Substitutions in a minibinder against a chlamydial outer membrane protein

The target was an outer membrane protein beta-barrel domain-containing protein from Chlamydiia, possibly one domain of it: MNILKKIIITLLLSASTAGLYGEEQVTNNYNYAGFGAGLPTLLSLKIGHREQVGHHGFEYGVGITPLIVVTEFHGFASYLYYPKPNLDSQTYLGVGLKAGGFMRKHHGKFGYVAPGFLIGKEFVTNTGSRRFMQVAVGVGAQTKKGFKNFSSISFSYGFAF

The starting design was a 63-residue minibinder: DDDDEDDKFDTLLFLAGVIGAAKIALEYYENDDDLDDEEKEAFRIAYLISVTIAIKAMIKTLN

Backbone model:
Amino acid sequence: MNILKKIIITLLLSASTAGLYGEEQVTNNYNYAGFGAGLPTLLSLKIGHREQVGHHGFEYGVGITPLIVVTEFHGFASYLYYPKPNLDSQTYLGVGLKAGGFMRKHHGKFGYVAPGFLIGKEFVTNTGSRRFMQVAVGVGAQTKKGFKNFSSISFSYGFAF
Amino acid sequence: DDDDEDDKFDTLLFLAGVIGAAKIALEYYENDDDLDDEEKEAFRIAYLISVTIAIKAMIKTLN
């Protein structure tokens, strides 16, 4: 039933890793934990996974803001582009999507979707720990009646585990 | 090496930026009349947690 889609996805991933020119490509993947500060959540804690083949990367994960009176939960996925791949220290740009919800003790619940852009730097410390820092900006839309837009900005720092 | 020192400097500057961003967000919510006192207190706590995590990450970067 989805076997053709699985084959196509596998071939696309293989073509991305192999390259038509036969050059060896930078490859990496890792899990990470991170935190961020910004709007609208002030504090965000994340766990995610990031993959890279050459210039191309993909990440996905979940994040929360675990304040008792205000709680937020979301999933995210992003495409990353590394102009100069270098696993020791590399800059990246990205586009991504965040979708989740807010639960406020006195104001009910609502969901949201927020496409956005990000820029970041990923590197390995002298102790071998992989880290990243990034800034993301986006525009979100709430899914409750009256459809309200909001701007988001986030400064995130992450570390691989 | 030069790359390692650049990464360290960039990390410290970025984490200072995280603290600044958290402070700006806190001020935004302190001035929001639609938030009640419990919600404003929750954001004060979130700010303190953010600053604490950022400072611990700075200390780790300096060692």

The site lay mostly on the target's strands. The binder's two helices covered a hydrophobic surface that included target F35, L39, L42, L43, L67, F155 and Y157. Acidic binder residues met polar patches at either end, one around target K121 and the other running from target R104 to H107. All structures here were predicted, and every change in binding was computed from them rather than measured. Each round altered the best design so far, called the template.

Round 1 combined A57→T and K60→Y in the second helix and scored about level with the starting design. The threonine kept the alanine's contact with target Y157 and added F159, while the tyrosine lay against target R131 and F159, where lysine had only grazed R131. Contacts elsewhere were both gained and lost, and the pair was not kept.

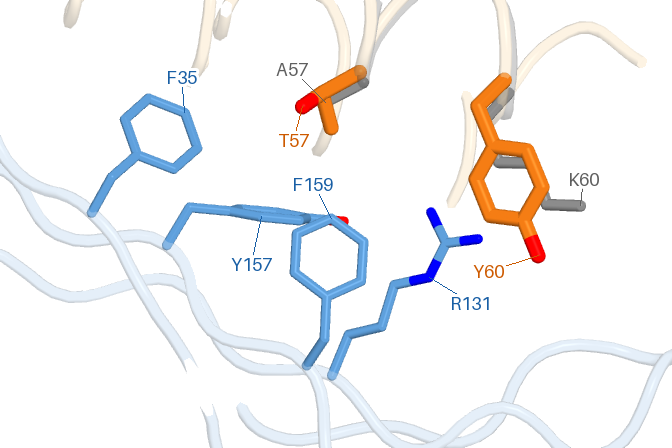
A57→T and K60→Y near target R131, Y157 and F159, with old side chains gray, new ones orange and target residues blue. Each close-up shows one of several predicted models, with close polar atoms joined by dashes; some don't hold up in repeat predictions, and the text doesn't count them.

Round 2 paired E39→L with A42→Y and was predicted to impair binding severely. In the template, binder E39 rested on target V69 and V70 and formed a salt bridge with R104, and binder A42 sat against target L67. The variant could not be placed reliably on the target. Lost charge, added bulk or both may have been responsible.

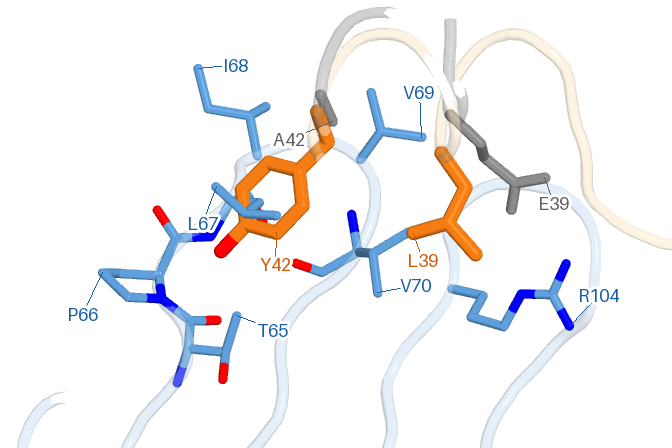
E39→L and A42→Y, overlaid on the template's pose, with target L67, V69, V70 and R104.

In round 3, E38→P came out behind in the prediction. The glutamate had touched target V69, paired with K105 and hydrogen-bonded to H106, whereas proline only brushed V69. Losing the polar contacts probably mattered, and proline may also have disturbed the early part of the second helix.

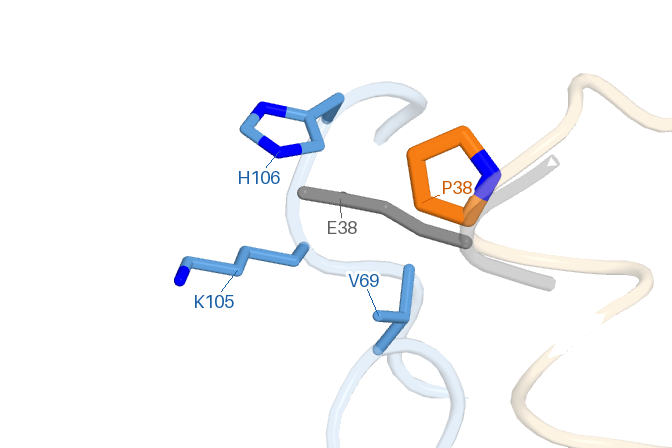
E38→P with target V69, K105 and H106.

With A42→M in round 4, the modelled interaction got much weaker. The alanine's contact with target L67 gave way to a complex with no dependable arrangement. Because this substitution stood alone, it suggested that the helix ran too close to the target here to take a long side chain easily, even a hydrophobic one.

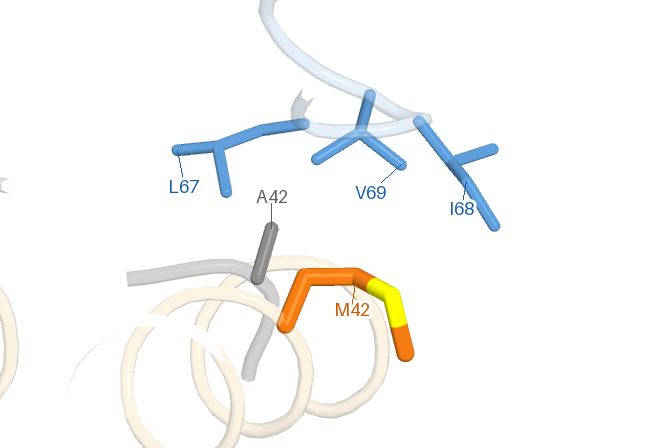
A42→M beside target L67, I68 and V69.

Round 5 introduced D3→K and S50→V, which together were predicted to improve binding. Binder D3 had lacked a stable partner, but lysine lay against target D88 and hydrogen-bonded to the backbones of D88 and V124. Binder S50 had only skimmed target F35, L42 and L43, while valine settled onto L43. A positive charge near an aspartate and a nonpolar group on a greasy surface were both plausible gains, though their shares could not be separated. This variant became the template.

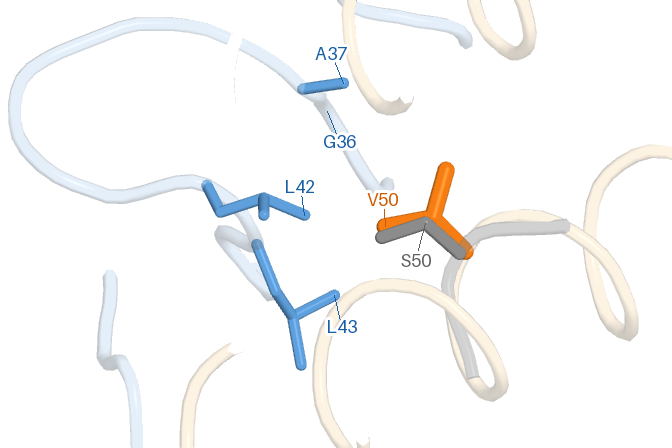
S50→V among target G36, A37, L42 and L43.

Round 6, E39→Q, scored far below the new template. The glutamate had contacted target V69, V70 and R104, and with glutamine the binder's position became uncertain. The two side chains are nearly the same size, which pointed to a need for the carboxylate beside this basic stretch of the target.

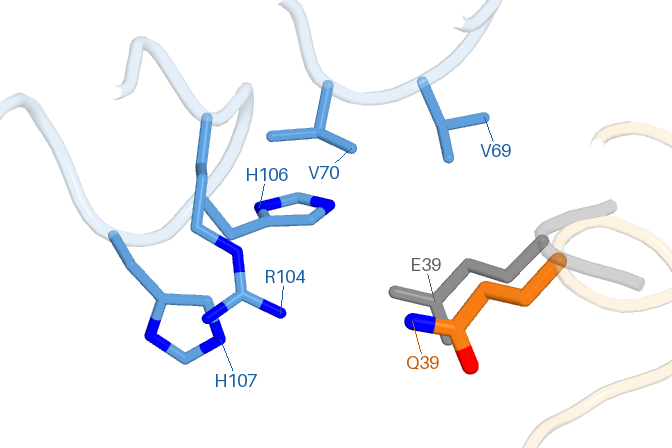
E39→Q with target V69, V70, R104, H106 and H107.

D7→Y and A42→Y, tested together in round 7, weakened the modelled interaction. Binder Y7 kept the contact with target F123 and traded the K121 salt bridge for packing against T125 and hydrogen bonds to N126. Binder Y42 hardly reached target L67, and binder K3 lost its backbone hydrogen bonds. A large residue at position 42 could therefore coexist with a defined complex, although it made less contact than alanine. Neither substitution could be blamed alone.

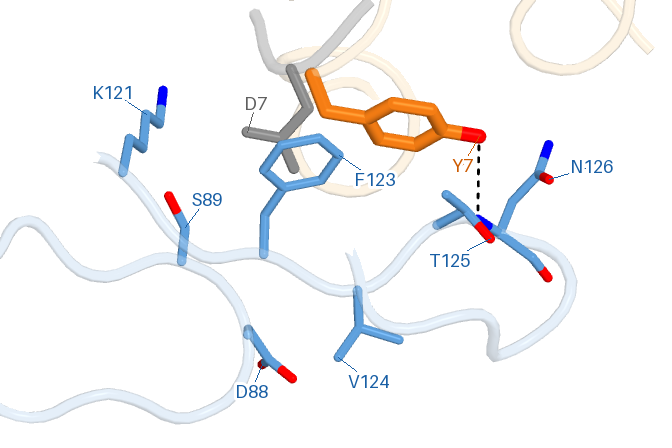
D7→Y near target K121, F123, T125 and N126.

Round 8 made D34→Y in the loop between the helices and left predicted binding essentially unchanged. The aspartate had no consistent target contact, and the tyrosine only grazed target R104. The position seemed too peripheral to contribute, and the template stayed as it was.

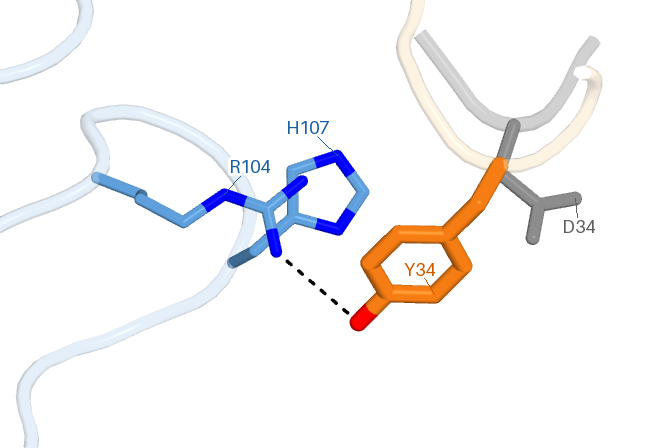
D34→Y with target R104 and H107.

In round 9, A42→K came out far behind in the prediction. Alanine had fitted against target L67, but no trustworthy placement emerged with lysine. As with methionine, length was a likely problem, here perhaps compounded by a charge among nonpolar target residues.

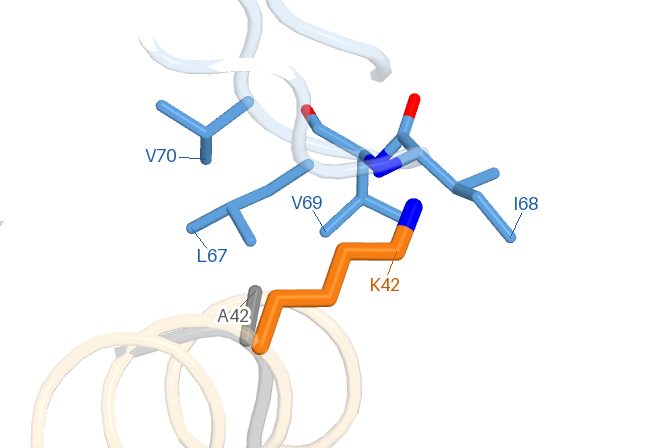
A42→K, overlaid on the template's pose, beside target L67, I68, V69 and V70.

F14→Y, in round 10, was predicted to impair binding. From the first helix, the phenylalanine spread across target M133, Q134, F155, S156 and Y157. Tyrosine kept most of that packing and hydrogen-bonded to the backbones of Q134 and S156, while binder D10 lost touch with target M133. The new bonds may not have repaid the cost of taking a hydroxyl out of water.

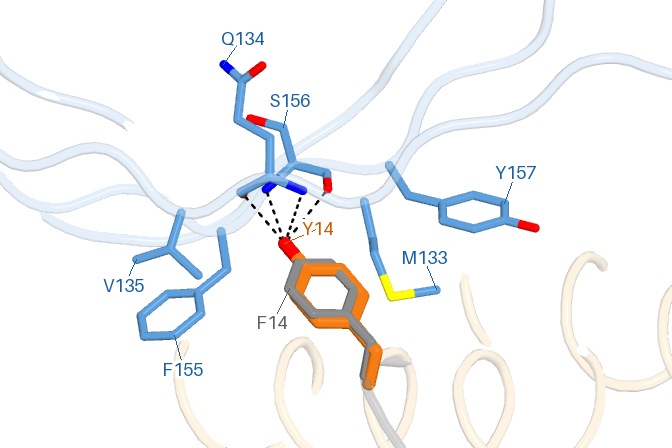
F14→Y against target M133, Q134, F155, S156 and Y157.

Round 11 tried A25→L, which scored about the same as the template and was not kept. Leucine retained the alanine's contacts with target L39 and L42 and added G38, but binder F14 lost its contact with target Y157. There appeared to be room for a larger residue here, with no net reward for filling it.

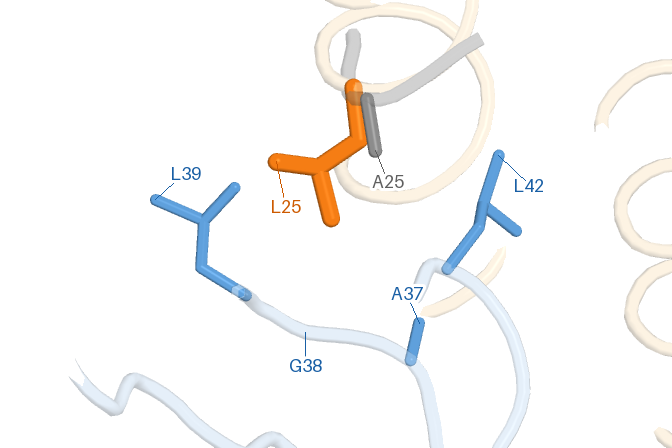
A25→L with target A37, G38, L39 and L42.

Round 12 combined K3→D with L26→I and scored below the template. Restoring the aspartate removed the contacts with target D88 and V124. Isoleucine lay against target L42 as leucine had, though binder A25 lost contact with target L39. The result fitted a useful role for the lysine, but an effect of the isoleucine could not be excluded.

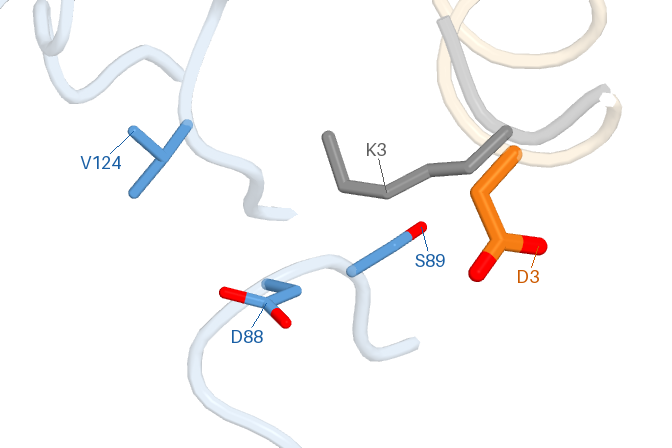
K3→D near target D88, S89 and V124.

With V18→T in round 13, the modelled interaction got stronger, and this variant became the template. Threonine, similar in shape to valine but more polar, rested on the same target residue, F155. Farther away, binder E39 exchanged its salt bridge with target R104 for a hydrogen bond to H107. These contacts did not clearly explain the gain.

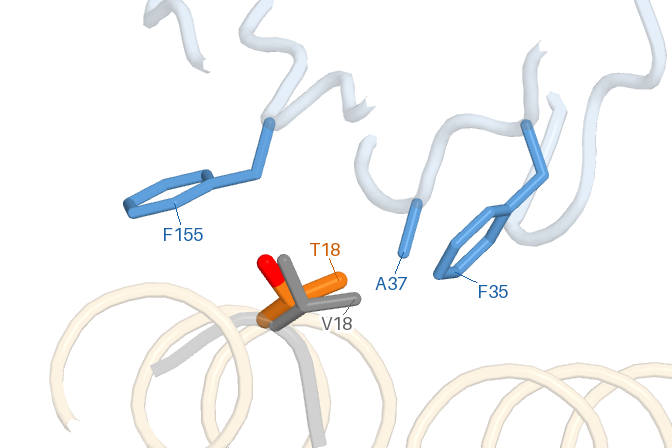
V18→T with target F35, A37 and F155.

Round 14, F43→A, came out behind that template in the prediction. The binder's ring had spanned target L42 and V70, whereas alanine scarcely reached L42. Binder K3, Y29 and E39 also lost contacts, suggesting that the large side chain both filled a hydrophobic space and helped seat the helices.

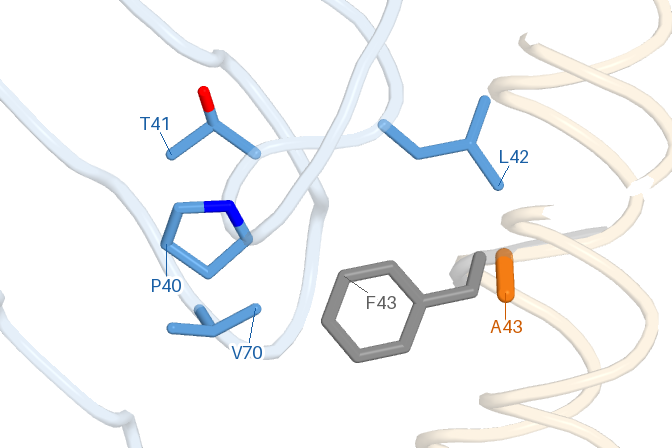
F43→A among target P40, T41, L42 and V70.

In round 15, K60→E made no appreciable difference to predicted binding. Glutamate formed a salt bridge with target R131, which lysine had only brushed, and binder A46 picked up target L67. An exposed ion pair often gains little over contact with water, which may have been the case here. The lysine was retained.

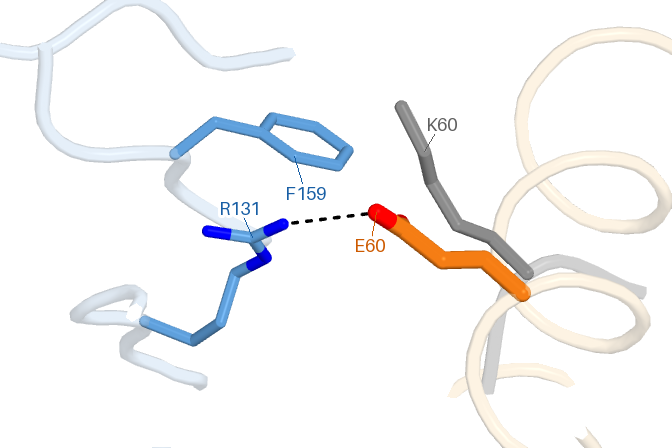
K60→E with target R131 and F159.

Round 16 made D6→E and scored roughly even with the template. Both acids made only glancing contact with target K121, so the extra length brought no new interaction, and the substitution was not carried forward.

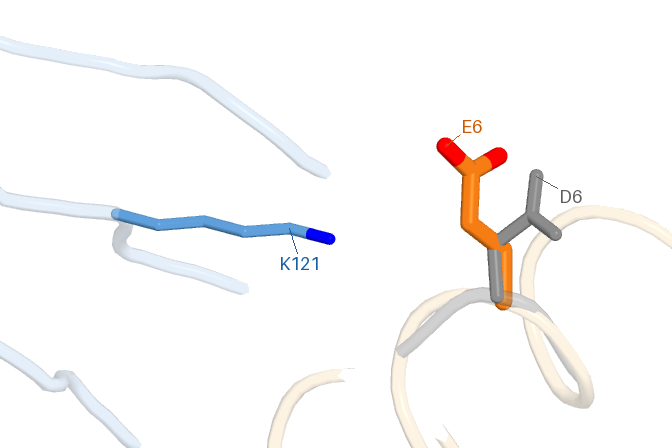
D6→E beside target K121.

The best design overall was the round 13 template, carrying D3→K, V18→T and S50→V. It scored far above the starting design, and its interface was predicted with confidence.

Its sequence was: DDKDEDDKFDTLLFLAGTIGAAKIALEYYENDDDLDDEEKEAFRIAYLIVVTIAIKAMIKTLN

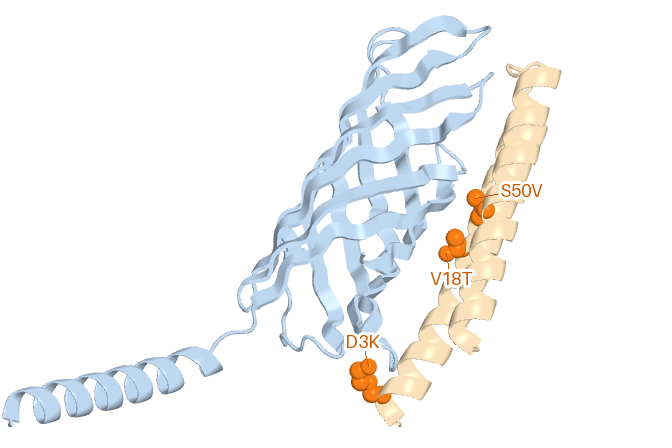
The final complex, with the target pale blue, the binder pale orange and the side chains from D3→K, V18→T and S50→V as orange spheres.

For this target, the predictions favored a largely hydrophobic binder face with charged residues at both ends. Phenylalanine was preferred to tyrosine at binder position 14, over target M133, F155 and Y157, and to alanine at position 43, between target L42 and V70. Position 42 did best as a small alanine against target L67. Threonine was favored over valine at 18, for unclear reasons. Lysine at 3, near target D88, and valine at 50, on target L43, were favored as a pair.

At the target's basic stretch, the predictions favored glutamates at binder positions 38 and 39, although the final design did without the salt bridge to R104. At the other end, binder D7 and D10 paired with target K121, but neither was tested alone. The changes to avoid were above all a long side chain at 42 or loss of the charge at 39, followed by proline at 38, a ring hydroxyl at 14 and loss of the ring at 43. Extra contacts from binder positions 25, 34, 57 and 60 brought no clear predicted benefit.